Mutating a minibinder against a PKD domain-containing protein

The target is a PKD domain-containing protein from Microbacteriaceae.

Target sequence: MVVGLPTNFYADAQTSVVSTTLLGTPAEVRFTPVSFIWDHGDGSTITSGTGGATWASLGLPEFSETATSHVFDRAGDYTISLTILYSAEYRIGGGAWQALAGTVPSTSPPLTASAKAAKTVLVADDCGRRRISPGC

Starting binder: MTIDEKIELLMKEKDEVVKNYPPLVSLKKSYDYLKKNYRKAKKAGDKKKKLKYIIKLLIIAVVLDVYKDDNGVLSKNKIYIQ

The predicted pose of the binder on its target:
Amino acid sequence: MVVGLPTNFYADAQTSVVSTTLLGTPAEVRFTPVSFIWDHGDGSTITSGTGGATWASLGLPEFSETATSHVFDRAGDYTISLTILYSAEYRIGGGAWQALAGTVPSTSPPLTASAKAAKTVLVADDCGRRRISPGC
Amino acid sequence: MTIDEKIELLMKEKDEVVKNYPPLVSLKKSYDYLKKNYRKAKKAGDKKKKLKYIIKLLIIAVVLDVYKDDNGVLSKNKIYIQ
């Protein structure tokens, strides 16, 4: 991760179906991801409506800001976690899907990553290129 | 054991799960609503409403078990970084 530049976070969360039996009848519960809560470990928490994607998938240059990106202001080690909120639906005996009110959270294992300041060795040109060289 | 006795035992068990589960605020509201209405229907002798709320309580118990067990039924929350 590069201090002062967007780090692009993304996740791959899918709809899941659990089969069960209720009162002797087959039933299914379908879980759909509906909210993504990112804790960056630096005091920042953001919520997104999707899990994001790579810069390439979004048609964006590297270091572009995304709906799931974050800028770290200081070098250090950060513990990042993601909580996904799932909605639930159920059906009995292959009938119509019915909504269950409320959401169920699923929190990722913590991910530790280092943010590092960019070195200024690329400033062989003058400080007129400030966006390329954060040290000016 | 009667169905009503099984449901009371289920509710005792799930009360502890919901109590210790701060991110479940919205699901807790749904669970408390279902418990209240099951007990109302039972006291009123309304068998149709009682069965309706029993089914919903059994479903919400599956949801609570899925979270508690976390054996990959929900997608693993894998974080990717670029």

Every structure and outcome here is computed, and none is measured.

The first mutant carries Leu74Arg and Lys78Glu, which our model suggests hinder recognition of the target. Leu74, in a binder loop, rests against target Phe31, Tyr86 and Ser106, whereas arginine only grazes target Thr107. Position 78 is peripheral with either residue. The likelier cost is trading a hydrophobic side chain for a charged one beside aromatic rings. The starting design remains the incumbent, the best so far.

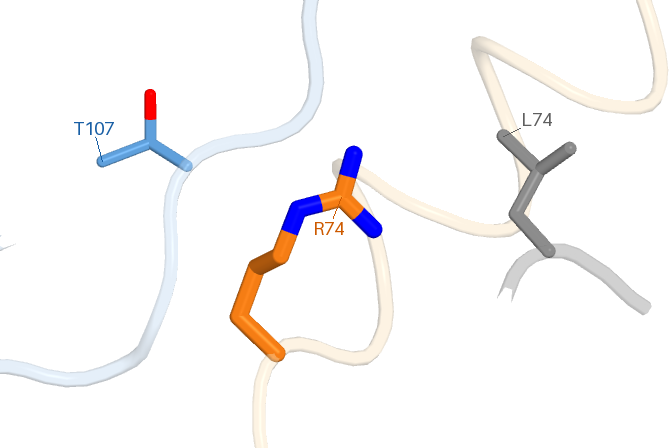
Leu74Arg near target Thr107, with the old binder overlaid on the new pose, the old side chain gray, the new one orange and the target blue. The close-ups each come from a single predicted structure, whose polar contacts are dashed; the text counts only contacts that most of the models share.

Ile60Leu with Ile81Leu is predicted to be a neutral change. In helix 3, residue 60 still meets target Leu100. In the binder's terminal strand, residue 81 keeps target Phe9 and Leu111 and adds Met1 and Thr7. Both sites appear to accept either hydrophobic isomer, and the incumbent stays.

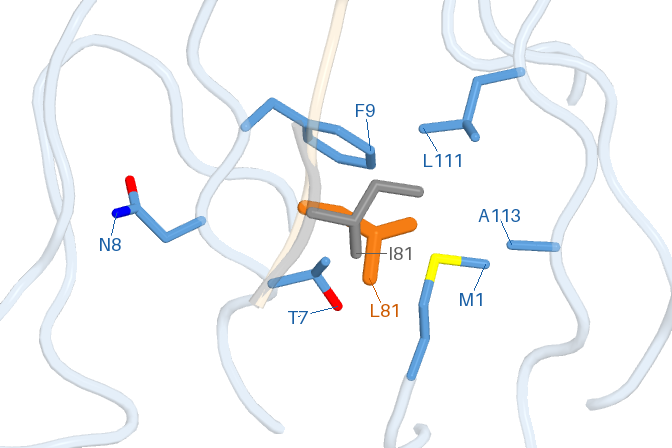
Ile81Leu among target Met1, Thr7, Phe9 and Leu111.

For the binder carrying Leu24Phe and Leu51Thr, predicted association is on par with the incumbent. Loop residue 24 loses its contact with target Pro105, and residue 51 in helix 3 no longer brushes target Leu23. These contacts seem dispensable, and neither mutation is kept.

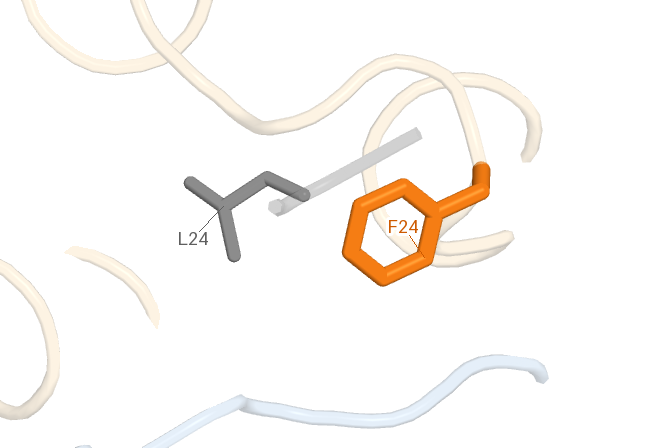
Leu24Phe, with the old binder overlaid on the new pose and no target residue near enough to draw.

In the Ile59Trp and Lys78Ile mutant, the modelled hold on the target is weaker. Ile59, in helix 3, nestles among target Leu22, Val29, Tyr90 and Leu100. Tryptophan leaves Val29 and Leu100 for target Ala27, Arg91 and Ile92, while binder Leu58 and Val62 lose hydrophobic contacts. Position 78 stays marginal, so the large ring probably disturbs the seating of the helix. The pair is dropped.

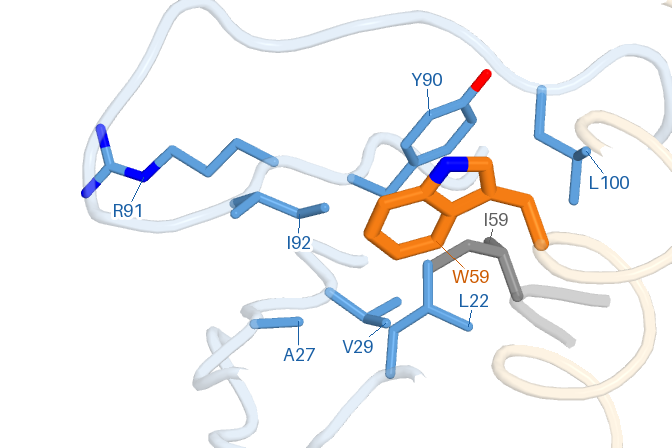
Ile59Trp with target Leu22, Val29, Tyr90, Ile92 and Leu100.

Put simply, Tyr67Trp and Tyr80Lys are expected to make the binder stick more tightly. Trp67, in helix 3, preserves the tyrosine's contacts with target Val104 and Pro105 and adds a hydrogen bond to the Pro105 backbone, for which the indole NH is a suitable donor. Lys80 retains the strand's backbone pairing and packing with target Tyr10. Neither mutation can be credited alone, and both enter the incumbent.

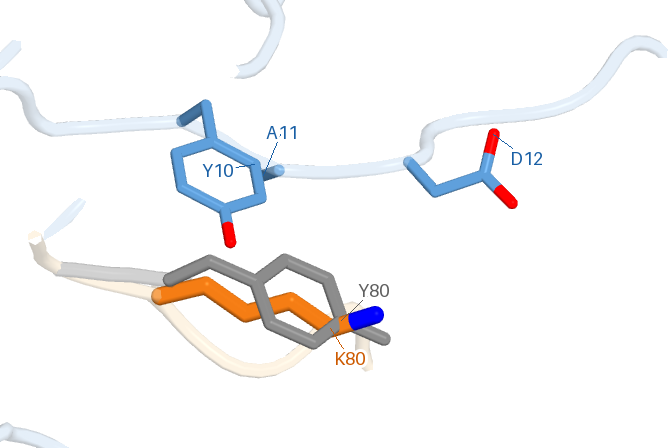
Tyr80Lys beside target Tyr10, Ala11 and Asp12.

Our model suggests that Ile60Glu with Lys76His impairs recognition. Ile60 lies against target Leu100, but glutamate only skims target Ala101. In the loop, His76 loses the lysine's faint contact with target Pro109. A carboxylate is a poor partner for leucine, which may explain the result. The incumbent stands.

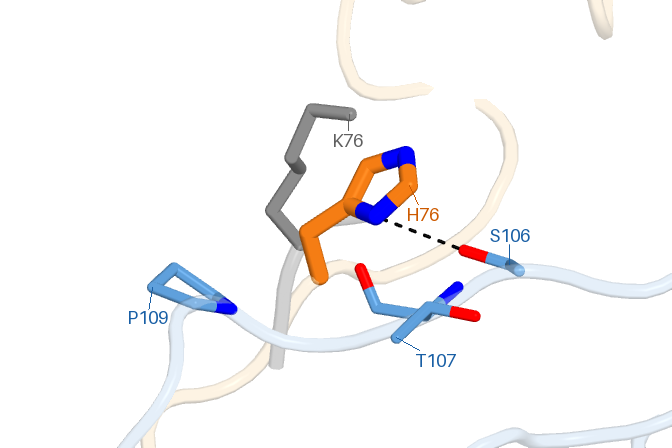
Lys76His near target Ser106, Thr107 and Pro109.

The single mutation Leu27Ile, in helix 2, gives what is predicted to be a better binder. Leucine touches target Val104, while isoleucine also reaches Gly102 and pairs its backbone with target Thr103. Binder Ser26 gains contacts with Thr103 too, although binder Val73 loses its own with target Ser16, Val18 and Phe31. The benefit may come from how the backbone settles more than from the side chain itself. Ile27 is carried forward.

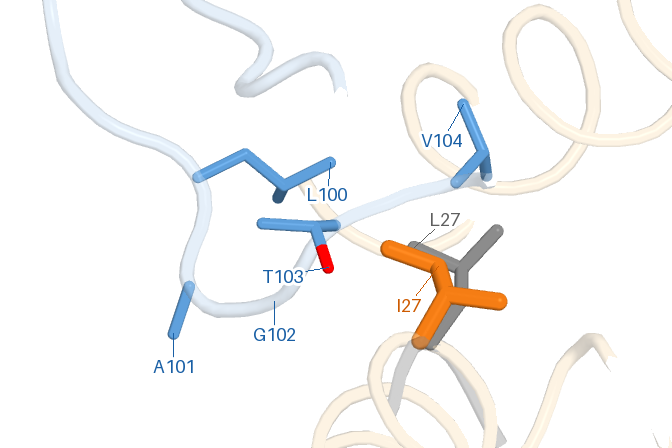
Leu27Ile alongside target Gly102, Thr103 and Val104.

With Leu74Ile, computed association matches that of the incumbent. Both residues contact target Phe31 and Tyr86 and make backbone hydrogen bonds to Tyr86 and Ser106. This aromatic patch apparently accepts either branching pattern, and Leu74 stays.

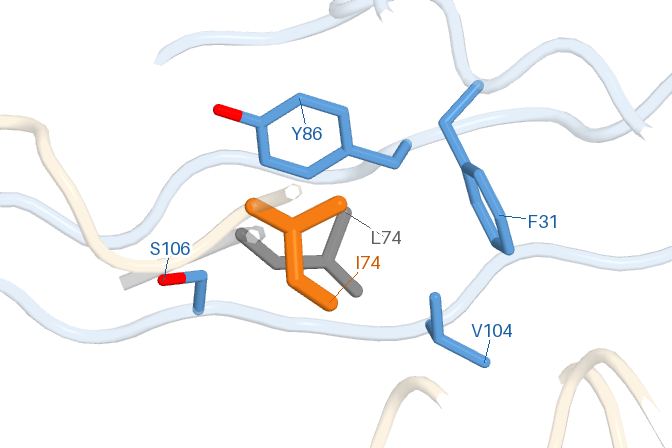
Leu74Ile with target Phe31, Tyr86, Val104 and Ser106.

In the Ile3Val and Val66Phe mutant, the predicted hold is far weaker. Residue 3, in helix 1, gives up only a glancing contact with target Leu23. Phe66, in helix 3, meets target Val18 and Phe31 as valine does, yet binder Ser26 and Ser30 lose hydrogen bonds to target Thr103 and Gly102. The bulkier ring may pry helix 2 away, though its effect is not isolated. Both mutations are discarded.

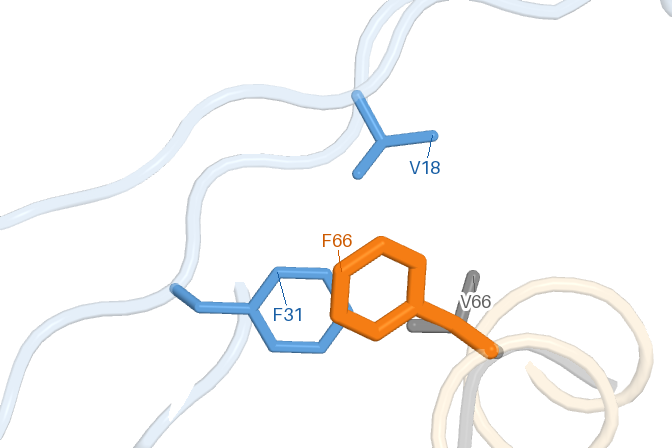
Val66Phe against target Val18 and Phe31.

Ser30Thr and Leu74Phe are expected to leave the binder sticking much as before. In helix 2, Thr30 keeps the hydrogen bond to target Ala101, loses that to Gly102 and gains contact with Leu100. Phe74 still covers target Phe31 and Tyr86 but lacks the leucine's backbone hydrogen bonds. Nonpolar contact may offset these losses, and the incumbent is retained.

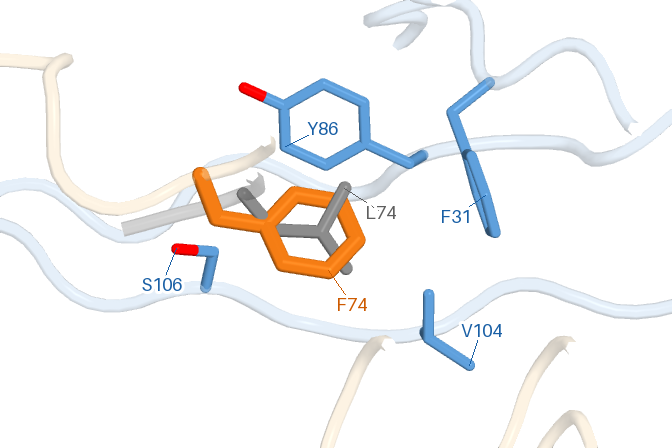
Leu74Phe with target Phe31, Tyr86, Val104 and Ser106.

Our model suggests that Ile27Leu with Val63Arg severely hinders recognition. Val63, in helix 3, sits against target Phe31 and Val104, whereas arginine bonds to the backbone of target Ala101 and Thr103. The binder moves on the target, residue 27 disengages and binder Ser26 loses Thr103. A long, charged side chain probably cannot occupy the valine's hydrophobic site, although the reversion at 27 may contribute. The mutant is rejected.

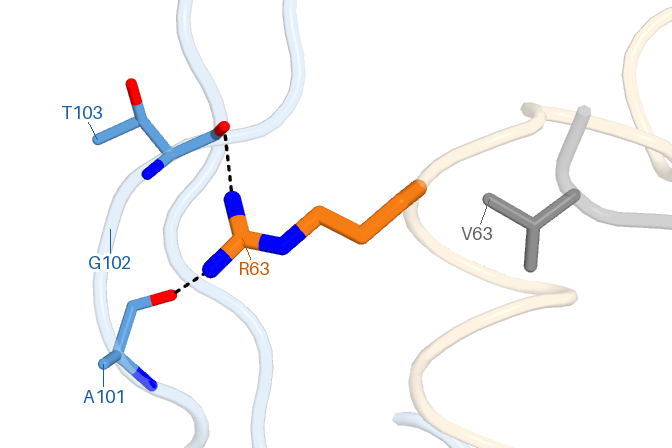
Val63Arg near target Ala101, Gly102 and Thr103, with the old binder overlaid on the new pose.

Pro23Glu with Val73Pro, both in loops, is computed to give a better binder. Faint contacts become firm ones, with Glu23 lying against target Pro105 and Pro73 against target Ser16. Binder Ile81 also reaches target Met1. Proline restricts the backbone, so removing one and adding another may help both loops fit. The pair joins the incumbent.

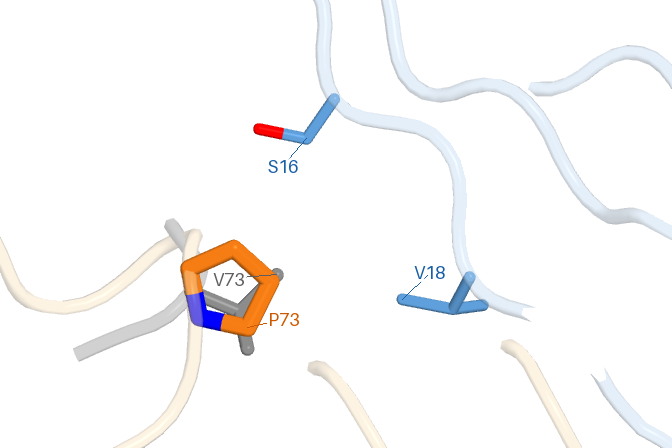
Val73Pro beside target Ser16 and Val18.

For the binder carrying Ile27Leu and Asn71Asp, predicted association is level with the incumbent. Leu27 loses target Gly102 but keeps Val104 and the backbone bond to Thr103. Loop residue 71 has no lasting target contact in either form. This tolerance of leucine points to Val63Arg as the main cause of the earlier loss. Neither mutation is adopted.

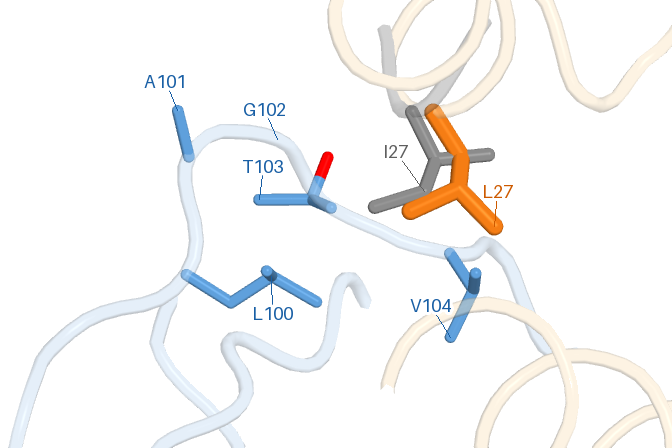
Ile27Leu alongside target Gly102, Thr103 and Val104.

In the Ser26Thr and Ile27Ala mutant, the modelled hold is essentially unchanged. Threonine keeps a hydroxyl and the hydrogen bonds to target Thr103. Alanine gives up target Gly102 and Val104, yet its backbone still pairs with Thr103. Hydrogen bonding thus seems to matter more here than side-chain size. The incumbent stays.

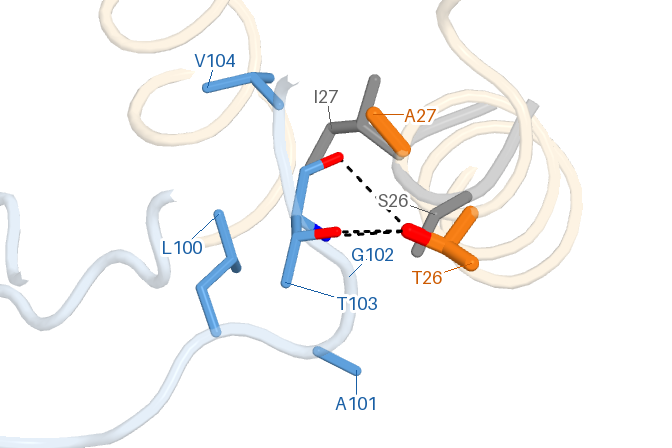
Ser26Thr and Ile27Ala along the target stretch from Leu100 to Val104.

Leu51Pro and Gln82Tyr are predicted to leave the binder sticking about as tightly. Pro51 loses a slight contact with target Leu23. At the binder's terminus, tyrosine forfeits packing with target Asn8, Tyr10 and Thr54, but pairs its backbone with Asn8 and Trp55 and bonds to target Met1. The exchanges appear to balance, and the pair is not kept.

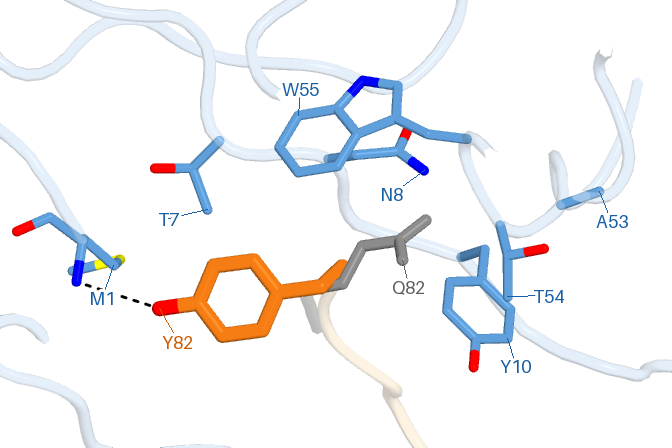
Gln82Tyr among target Met1, Asn8, Tyr10, Thr54 and Trp55.

Our model suggests that Ile55Met with Val66Thr, both in helix 3, has little effect on recognition. Ile55 only grazes target Tyr90 and Ile92, whereas the longer methionine settles against Leu22, Leu23 and Ile92. Thr66, valine-sized but polar, keeps target Phe31 and loses Val18. A gain may cancel a loss, and the incumbent remains.

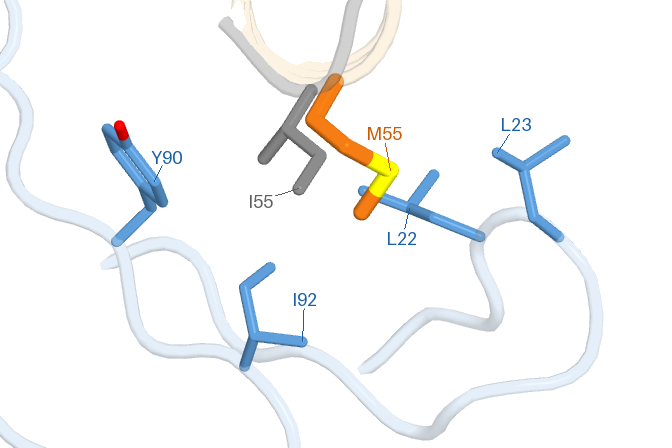
Ile55Met with target Leu22, Leu23, Tyr90 and Ile92.

The best design overall carries Pro23Glu, Leu27Ile, Tyr67Trp, Val73Pro and Tyr80Lys, and is predicted to be a far better binder than the start, with a confidently modelled interface.

Final binder: MTIDEKIELLMKEKDEVVKNYPELVSIKKSYDYLKKNYRKAKKAGDKKKKLKYIIKLLIIAVVLDVWKDDNGPLSKNKIKIQ

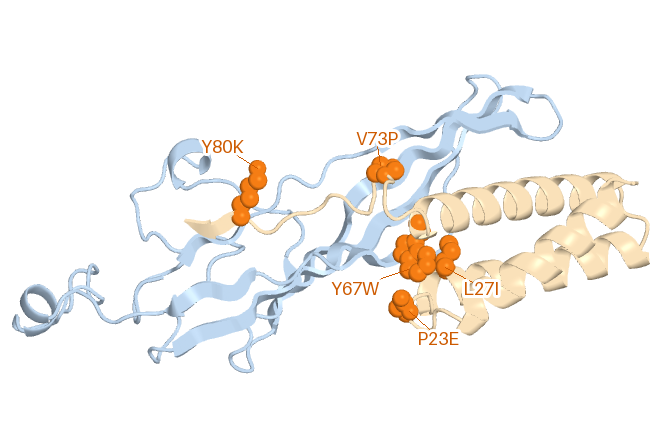
The final complex, with the target pale blue, the binder pale orange and the side chains that differ from the start as orange spheres.

The predictions favor a compact hydrophobic face on binder helix 3. Ile59, Val62, Val63, Val66 and isoleucine or leucine at 60 cover the target surface around Leu22, Val29, Phe31, Leu100 and Val104. Nearby, position 74 accepts leucine, isoleucine or phenylalanine against target Phe31 and Tyr86. In helix 2, small hydroxyl residues at 26 and 30 and the backbone of 27 bond to target Ala101 and Thr103. Isoleucine is the choice at 27, though leucine and alanine are tolerated when that backbone bond persists.

The favored terminal strand pairs with target Asn8 and Tyr10, with binder Ile79 and Ile81 supplying hydrophobic contact and Lys80 forming a salt bridge to target Asp12 in the final model. Trp67 with Lys80, and Glu23 with Pro73, are favored as pairs. Although the evidence comes from double mutants, the predictions argue against charge at 60, 63 or 74 and against large aromatic rings at 59 or 66.